Shaping a nanobody against a DUF2203 family protein

The target is a DUF2203 family protein from Acidobacteriota. The site in question spans helices, strands and loops, mixing nonpolar patches with several glutamates.

Target sequence: MPQRNPNQQKPRIFTLEEARQLVPWLMEASREAEARVFEIQQKAKDTRGAQTRSQRIIQYWAETVTKLGAEPKQPFTVDFDSGKDYFCWEYPEEDIYFRHDYHLGYAGRYRIEDSE

Starting nanobody sequence: QVQLQESGGGLVQPGGSLRLSCAASGSIGRIYNMGWYRQTPGNQRELVATILSTGYRDYADSLKGRFTISRENAENTVYLQMNSLKPEDTAIYYCKYGILRAGGIPETYWGQGTQVTVSS

Here is the predicted structure of the unmutated complex.
Amino acid sequence: MPQRNPNQQKPRIFTLEEARQLVPWLMEASREAEARVFEIQQKAKDTRGAQTRSQRIIQYWAETVTKLGAEPKQPFTVDFDSGKDYFCWEYPEEDIYFRHDYHLGYAGRYRIEDSE
Amino acid sequence: QVQLQESGGGLVQPGGSLRLSCAASGSIGRIYNMGWYRQTPGNQRELVATILSTGYRDYADSLKGRFTISRENAENTVYLQMNSLKPEDTAIYYCKYGILRAGGIPETYWGQGTQVTVSS
Repeated sequence: MPQRNPNQQKPRIFTLEEARQLVPWLMEASREAEARVFEIQQKAKDTRGAQTRSQRIIQYWAETVTKLGAEPKQPFTVDFDSGKDYFCWEYPEEDIYFRHDYHLGYAGRYRIEDSE
Repeated sequence: QVQLQESGGGLVQPGGSLRLSCAASGSIGRIYNMGWYRQTPGNQRELVATILSTGYRDYADSLKGRFTISRENAENTVYLQMNSLKPEDTAIYYCKYGILRAGGIPETYWGQGTQVTVSS
């Protein structure tokens, strides 16, 4: 059964090529989020405030990923539903190199073979 | 190229505490994240905690408040402080490092695991 609210973006099924086409955008969005979080953590005199502001940055990143139809996981990991498993990307990986079964999660990642 | 060594596991009574550590050695490139996962037989390896190179920490919701991830920057070492341990926390605990090589080539390294057993 679907896990999403009907008012949210519908889940998208990706081919590997479609997911790979999003990587440049995801690289830039994740780079920007990482840089903002780094700056907050480095300059903060208030640890609680720094965590809260960092969480807002991460939440915005996750919402943006969701609008593309992909599934944000712990920052900065993104899963793309292939219809039979997930293509898996983690910043700062420069391409989609990995996939995993639906129920195995990130820890079950294995490399996509060249012929795929 | 990179070896990860977990330590600090063992047998502990319910309510007890353990501190796991994971040291990286070898040809260490740029570390972009570190984390801890755990696994019981027949089940998937599940996230416990991650810490980003920025210092931001994230935890599995069910474990917040009992477990704390931290790092020692100078030693390429990540720690997991586990308090108020319960029998349900019994598992093999694995550390994970995400490493970026020159040319943007990503590598993921897993430790061999350390057993944590919570039992009277």

All structures and binding outcomes here come from computation, not measurement. Residues are numbered sequentially along each chain, without an antibody numbering scheme.

In the starting model, the binder's CDR2 lies against the target's helices, while CDR1 and CDR3 meet the region around target E90 and P92. Each step mutates the parent, meaning the best design so far.

1. Q: What does T54->Y + G55->T + G104->N do to the starting binder? A: The calculation disfavors it. In the parent, CDR2 residue T54 rests against target E34, V37 and F38, while binder G55 and G104 only graze target Q51 and E94, respectively. Tyrosine may be too bulky beside the helix, but the variant has no reliable pose and the mutations arrive together.

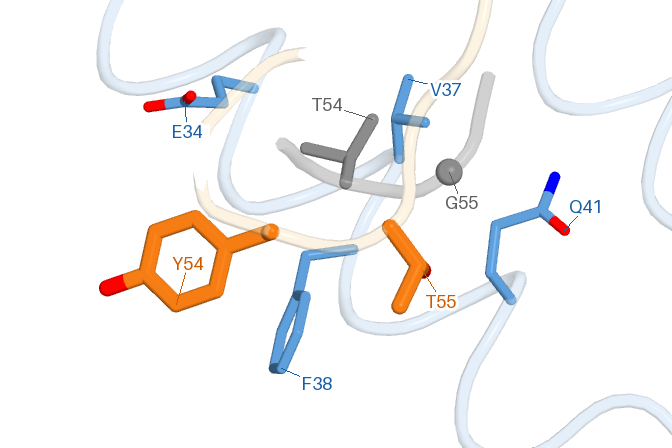
T54->Y + G55->T near target E34, V37, F38 and Q41, with old side chains gray, new ones orange and target residues blue. The close-ups each come from a single predicted structure, whose polar contacts are dashed; a bond that most other predictions lack is treated as absent in the text.

2. Q: How does Y32->M + N33->H + K96->Y fare? A: It is expected to reduce affinity. All three parent residues meet target E90: Y32 in CDR1 lies against it and target P92, N33 hydrogen-bonds to it, and K96 in CDR3 forms a salt bridge. Changing them together plausibly deprives that carboxylate of its partners, though the new contacts are uncertain.

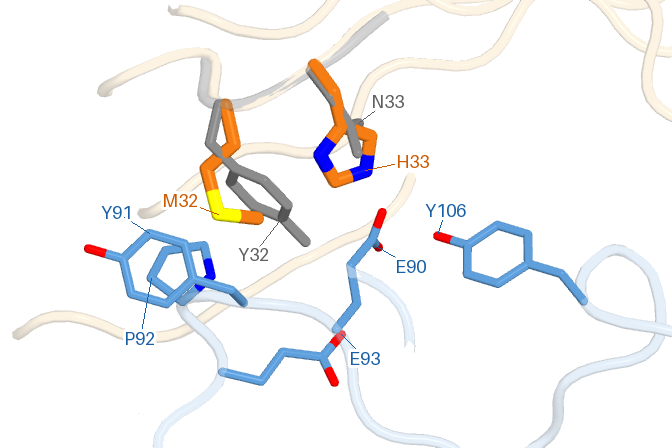
Y32->M + N33->H laid onto the parent's pose, near target E90, P92 and Y106.

3. Q: What happens with G104->N alone? A: Predicted affinity is essentially unchanged, and the parent stays. This CDR3 glycine only brushes target E94, and the asparagine cannot be placed with confidence. Its neutrality suggests that the loss in step 1 comes from the CDR2 mutations.

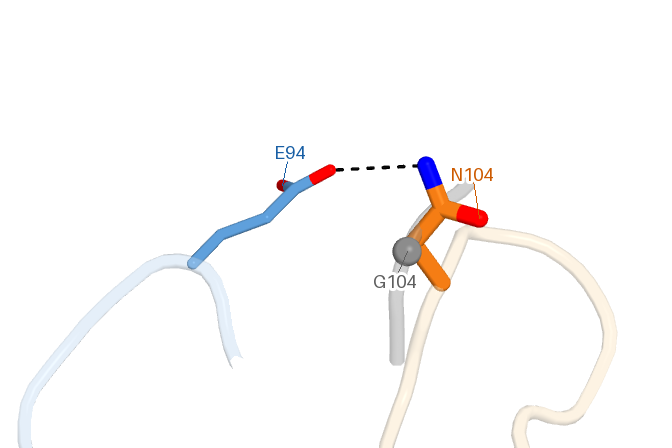
G104->N beside target E94.

4. Q: How does N33->R play out in CDR1? A: It is disfavored by the calculation. Arginine might seem a natural partner for target E90, but the parent's asparagine already hydrogen-bonds there. The longer side chain may overshoot that partner, although there is no dependable pose to confirm it.

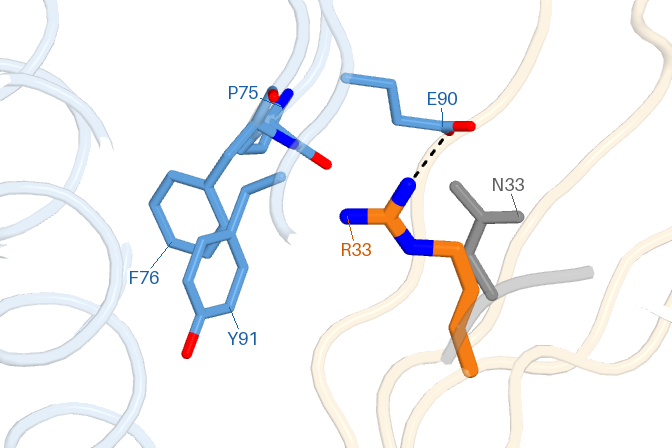
N33->R with target P75, F76, E90 and Y91.

5. Q: What follows from N33->F + G55->D + G104->M, one mutation in each CDR? A: Affinity is expected to fall. A phenylalanine side chain cannot replace the hydrogen bond from binder N33 to target E90, whereas the two glycines have little contact to lose. Position 33 is therefore a suspect, but the variant's placement is unresolved and the others may contribute.

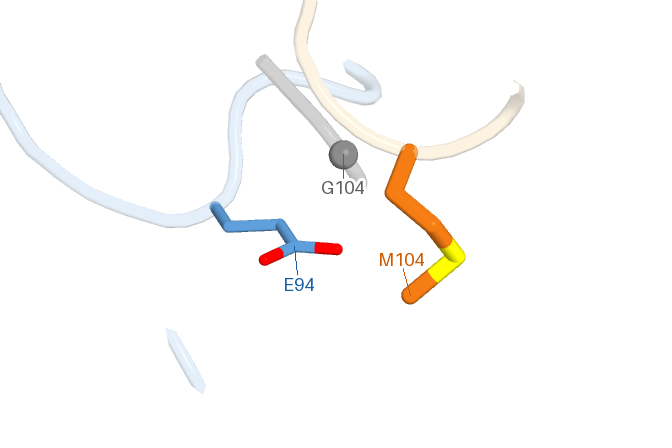
G104->M overlaid on the parent's pose, beside target E94.

6. Q: What about Y32->Q + L52->F + T108->S? A: The calculation disfavors this combination. In the parent, Y32 covers target E90 and P92, L52 in CDR2 leans on target F76, and T108 in CDR3 skims target Y106 and R109. Lost ring packing or crowding at F76 could be responsible; without a trustworthy pose, the two cannot be told apart.

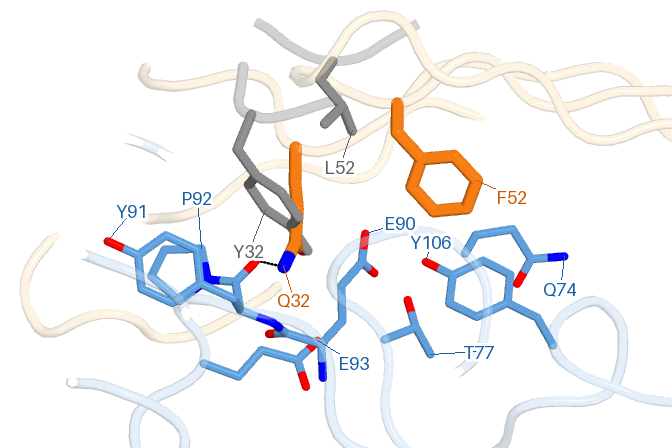
Y32->Q + L52->F among target Q74, T77, E90, P92 and Y106.

7. Q: What is the effect of Y56->F + L100->E + P106->E? A: Reduced affinity is expected. Binder Y56 in CDR2 sits between the target's helices, while in CDR3, L100 contacts target P92 and P106 contacts target E93 and Y97. The variant's geometry is uncertain, but adding glutamates beside an acidic loop probably invites repulsion. The cost of removing the tyrosine hydroxyl is not isolated.

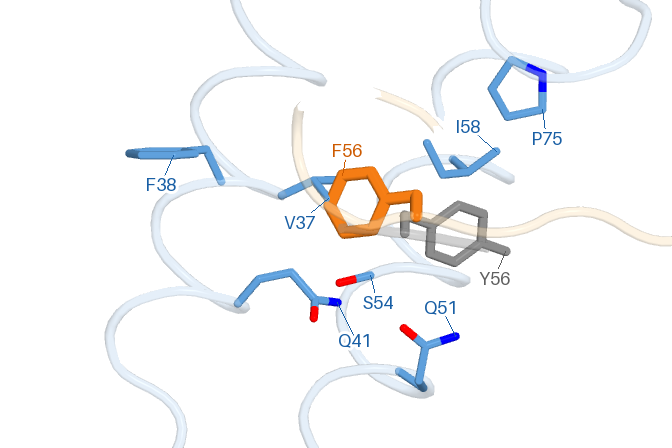
Y56->F superimposed on the parent's pose, with target V37, Q51, S54, I58 and P75.

8. Q: How does Y32->M behave on its own? A: It is disfavored by the calculation, even without its companions from step 2. Flexible methionine may be a poor substitute for a flat ring lying on target E90 and P92, though the model does not settle where it goes.

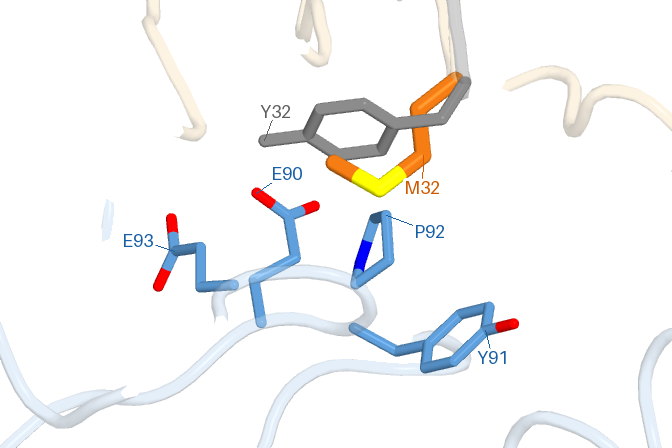
Y32->M laid onto the parent's pose, beside target E90, Y91, P92 and E93.

9. Q: What does N33->D do? A: This mutation is expected to reduce affinity. Aspartate keeps asparagine's shape but exchanges a hydrogen-bond donor for a negative charge next to target E90. No firm pose emerges, yet together with step 4 this suggests that the position suits a short, neutral donor.

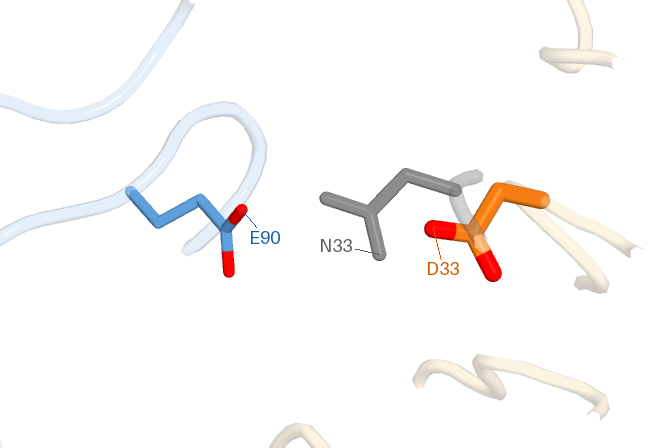
N33->D next to target E90.

10. Q: Where does Y56->T + G104->Q + P106->S lead? A: To a design the calculation disfavors. The parent's Y56 reaches target V37, Q51, S54, I58 and P75, a spread that threonine is unlikely to cover. Serine may also loosen CDR3 where proline meets target E93 and Y97. With several mutations and no secure pose, both remain inferences.

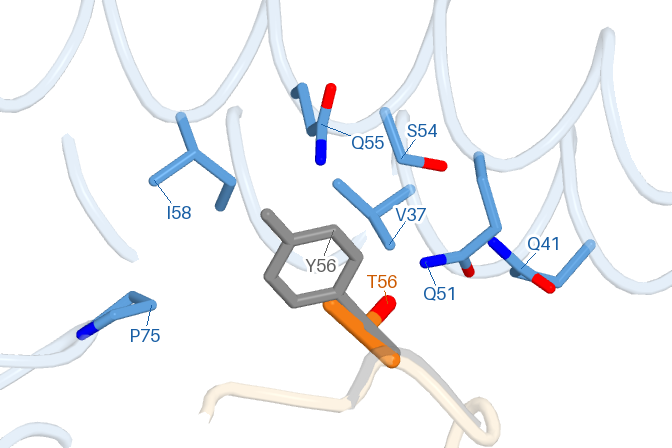
Y56->T overlaid on the parent's pose, among target V37, Q51, S54, I58 and P75.

11. Q: What comes of P106->I in CDR3? A: Affinity is expected to drop. The proline lies against target E93 and Y97, and its backbone hydrogen-bonds to target R111. Isoleucine stays nonpolar but changes both bulk and backbone freedom. Its contacts cannot be assigned reliably, so the cause remains open.

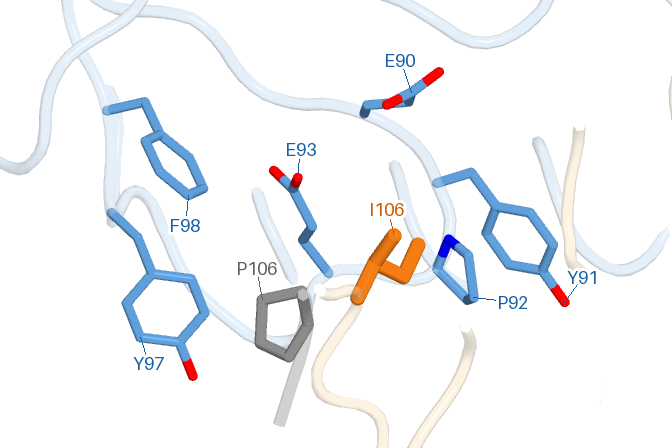
P106->I superimposed on the parent's pose, near target E90, E93, Y97 and F98.

12. Q: How is Y56->L received? A: The calculation disfavors it. Leucine is hydrophobic but shorter than tyrosine, with neither ring nor hydroxyl. It probably fills the space bounded by target V37, I58 and P75 less well, although its position is uncertain.

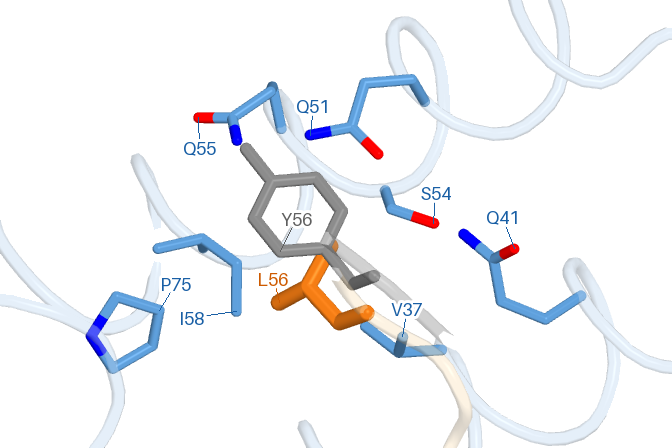
Y56->L with target V37, Q51, S54, I58 and P75.

13. Q: What happens with R57->A in CDR2? A: It is expected to enhance affinity, and the variant becomes the parent. Arginine makes only glancing contact with target Q51, whereas with alanine the binder's backbone hydrogen-bonds to that residue. Trimming a long side chain may let the main chain settle closer to the helix.

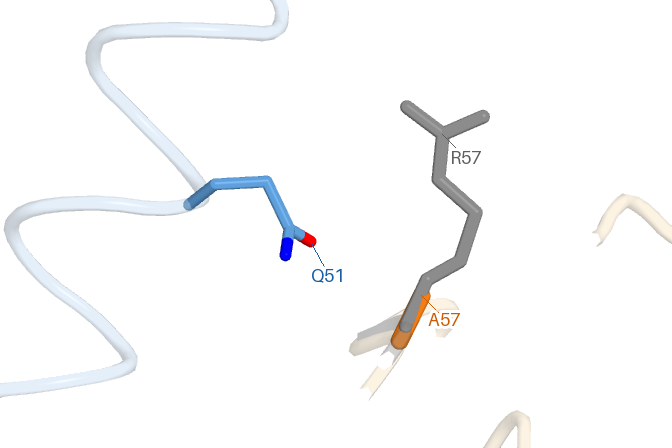
R57->A beside target Q51.

14. Q: How does Y32->N + D58->Y + T108->H fare? A: The calculation strongly favors it, and all three mutations join A57 in the parent. Binder position 32 trades packing against target E90, Y91 and P92 for a hydrogen bond to the Y91 backbone. In CDR2, Y58 lies against target Q74 and P75, which aspartate scarcely reaches. In CDR3, H108 contacts target F98 and hydrogen-bonds to target Y106 and R109, which threonine only skims. Elsewhere, binder I105 gains contact with target Y97, and binder K96 loses its salt bridge to target E90. Filling out marginal contacts plausibly outweighs that loss, but this step cannot divide the credit.

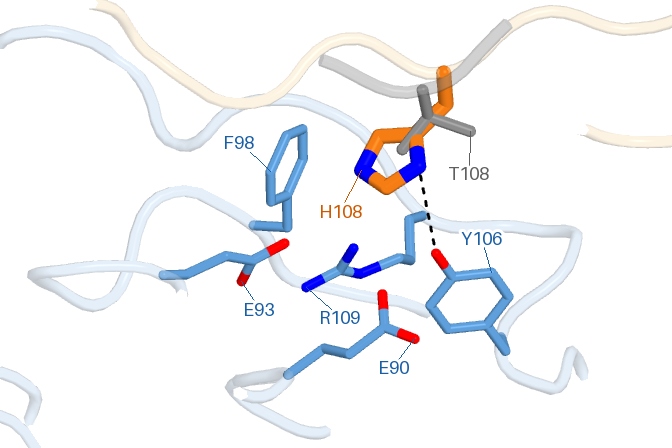
T108->H among target E90, E93, F98, Y106 and R109.

15. Q: What does Y56->R do in this parent? A: It is expected to reduce affinity sharply. The tyrosine still lies among target V37, Q51, S54, I58 and P75. Arginine has the length to reach them, but would bring a charge into partly nonpolar surroundings. That is a likely cost, though no reliable pose shows it.

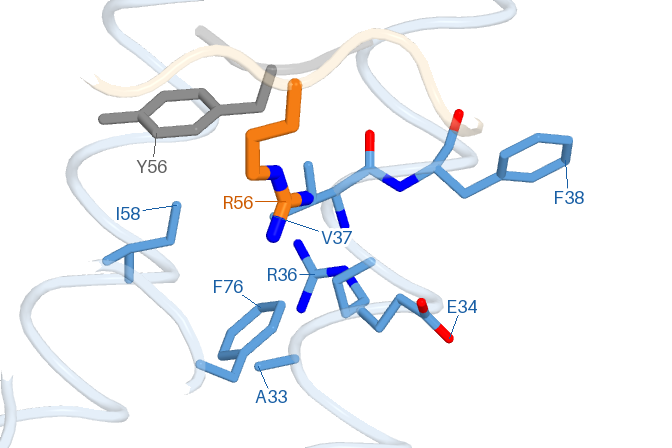
Y56->R laid onto the parent's pose, near target E34, V37, F38, I58 and F76.

16. Q: What about Y58->Q in the binder? A: The calculation strongly disfavors it. Glutamine touches target Q74 and P75 just as tyrosine does, so the list of neighbors does not explain the loss. Aromatic rings often stack well on proline, and the quality of that packing may be the difference. This supports a role for Y58 in the gain at step 14.

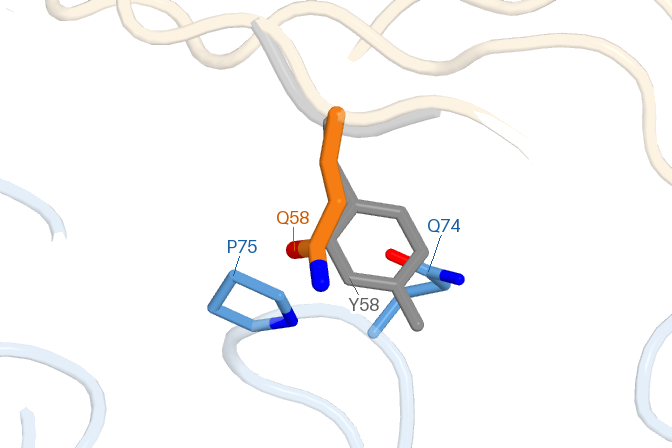
Y58->Q beside target Q74 and P75.

17. Q: What follows from Y56->E? A: A large reduction in affinity is expected. Glutamate replaces the ring near target V37, I58 and P75 with a carboxylate that prefers water, and its placement is unresolved. Since both charges and leucine are disfavored here, the site appears to prefer a broad, uncharged ring.

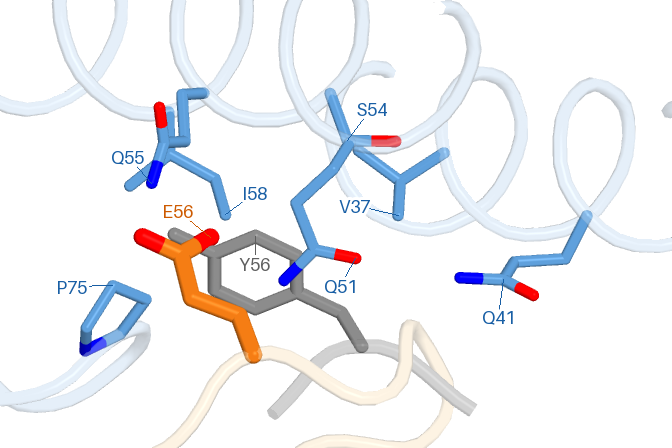
Y56->E with target V37, Q51, S54, I58 and P75.

18. Q: How does L52->T + T54->P + Y58->I play out in CDR2? A: It is heavily disfavored by the calculation. In the parent, L52 contacts target P75 and F76, T54 meets target E34, V37 and F38, and Y58 covers target Q74 and P75. The mutations shrink one side chain, constrain the backbone and remove a ring. Any of these could matter, and the variant yields no dependable pose.

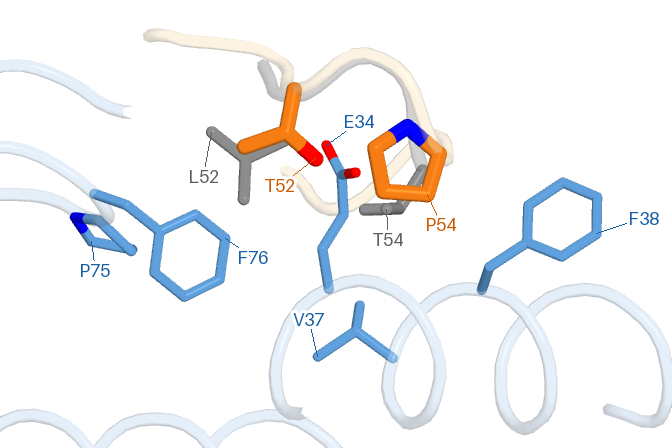
L52->T + T54->P near target E34, V37, F38, P75 and F76.

19. Q: What is the effect of P106->V? A: It is expected to enhance affinity and is carried forward. Proline rests on target E93 and Y97; valine rests on target E90 and E93, and its backbone hydrogen-bonds to target E93 and R109. Binder G104 also gains a main-chain hydrogen bond with the backbone of target E94, while binder H108 gains a hydrogen bond to target E90 and packing against target Y106. Replacing proline frees a backbone NH, but so does the disfavored isoleucine of step 11. Valine's smaller size or the mutations acquired since may account for the difference.

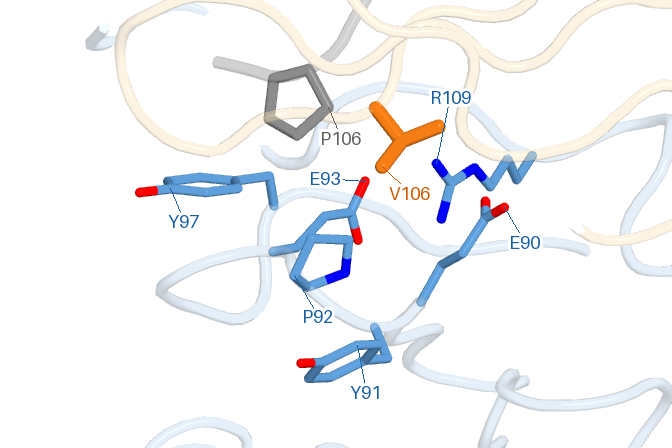
P106->V among target E90, P92, E93, Y97 and R109.

The best design overall carries Y32->N + R57->A + D58->Y + P106->V + T108->H. The calculation strongly favors it over the start, and its interface is predicted with confidence.

Final nanobody sequence: QVQLQESGGGLVQPGGSLRLSCAASGSIGRINNMGWYRQTPGNQRELVATILSTGYAYYADSLKGRFTISRENAENTVYLQMNSLKPEDTAIYYCKYGILRAGGIVEHYWGQGTQVTVSS

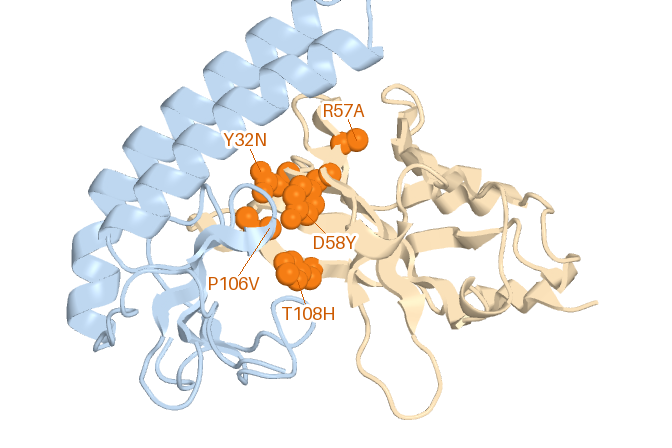
The whole final complex, with the target pale blue, the binder pale orange and side chains that differ from the start as orange spheres.

So what does this target want from a binder? Around its helices and P75, the predictions favor tyrosines at binder positions 56 and 58, where every single replacement tried is disfavored. Between them, alanine is preferred to arginine at 57, where the backbone bonds to target Q51. Binder L52 and T54 complete this surface, though neither is varied alone.

Around target E90 and the acidic loop that follows, the predictions favor compact side chains and well-placed hydrogen bonds. Binder N33 serves target E90, and V106 combines packing with backbone bonds. Binder N32 bonds to the backbone of target Y91, and H108 links target E90, Y106 and R109, although these two mutations are assessed only as part of a group.

The predictions argue against charge or leucine at binder position 56, glutamine at 58, methionine at 32 and either charge at 33, and less certainly against added glutamates facing the acidic loop. An opposite charge nearby is not enough to raise predicted affinity; the side chain apparently has to fit as well.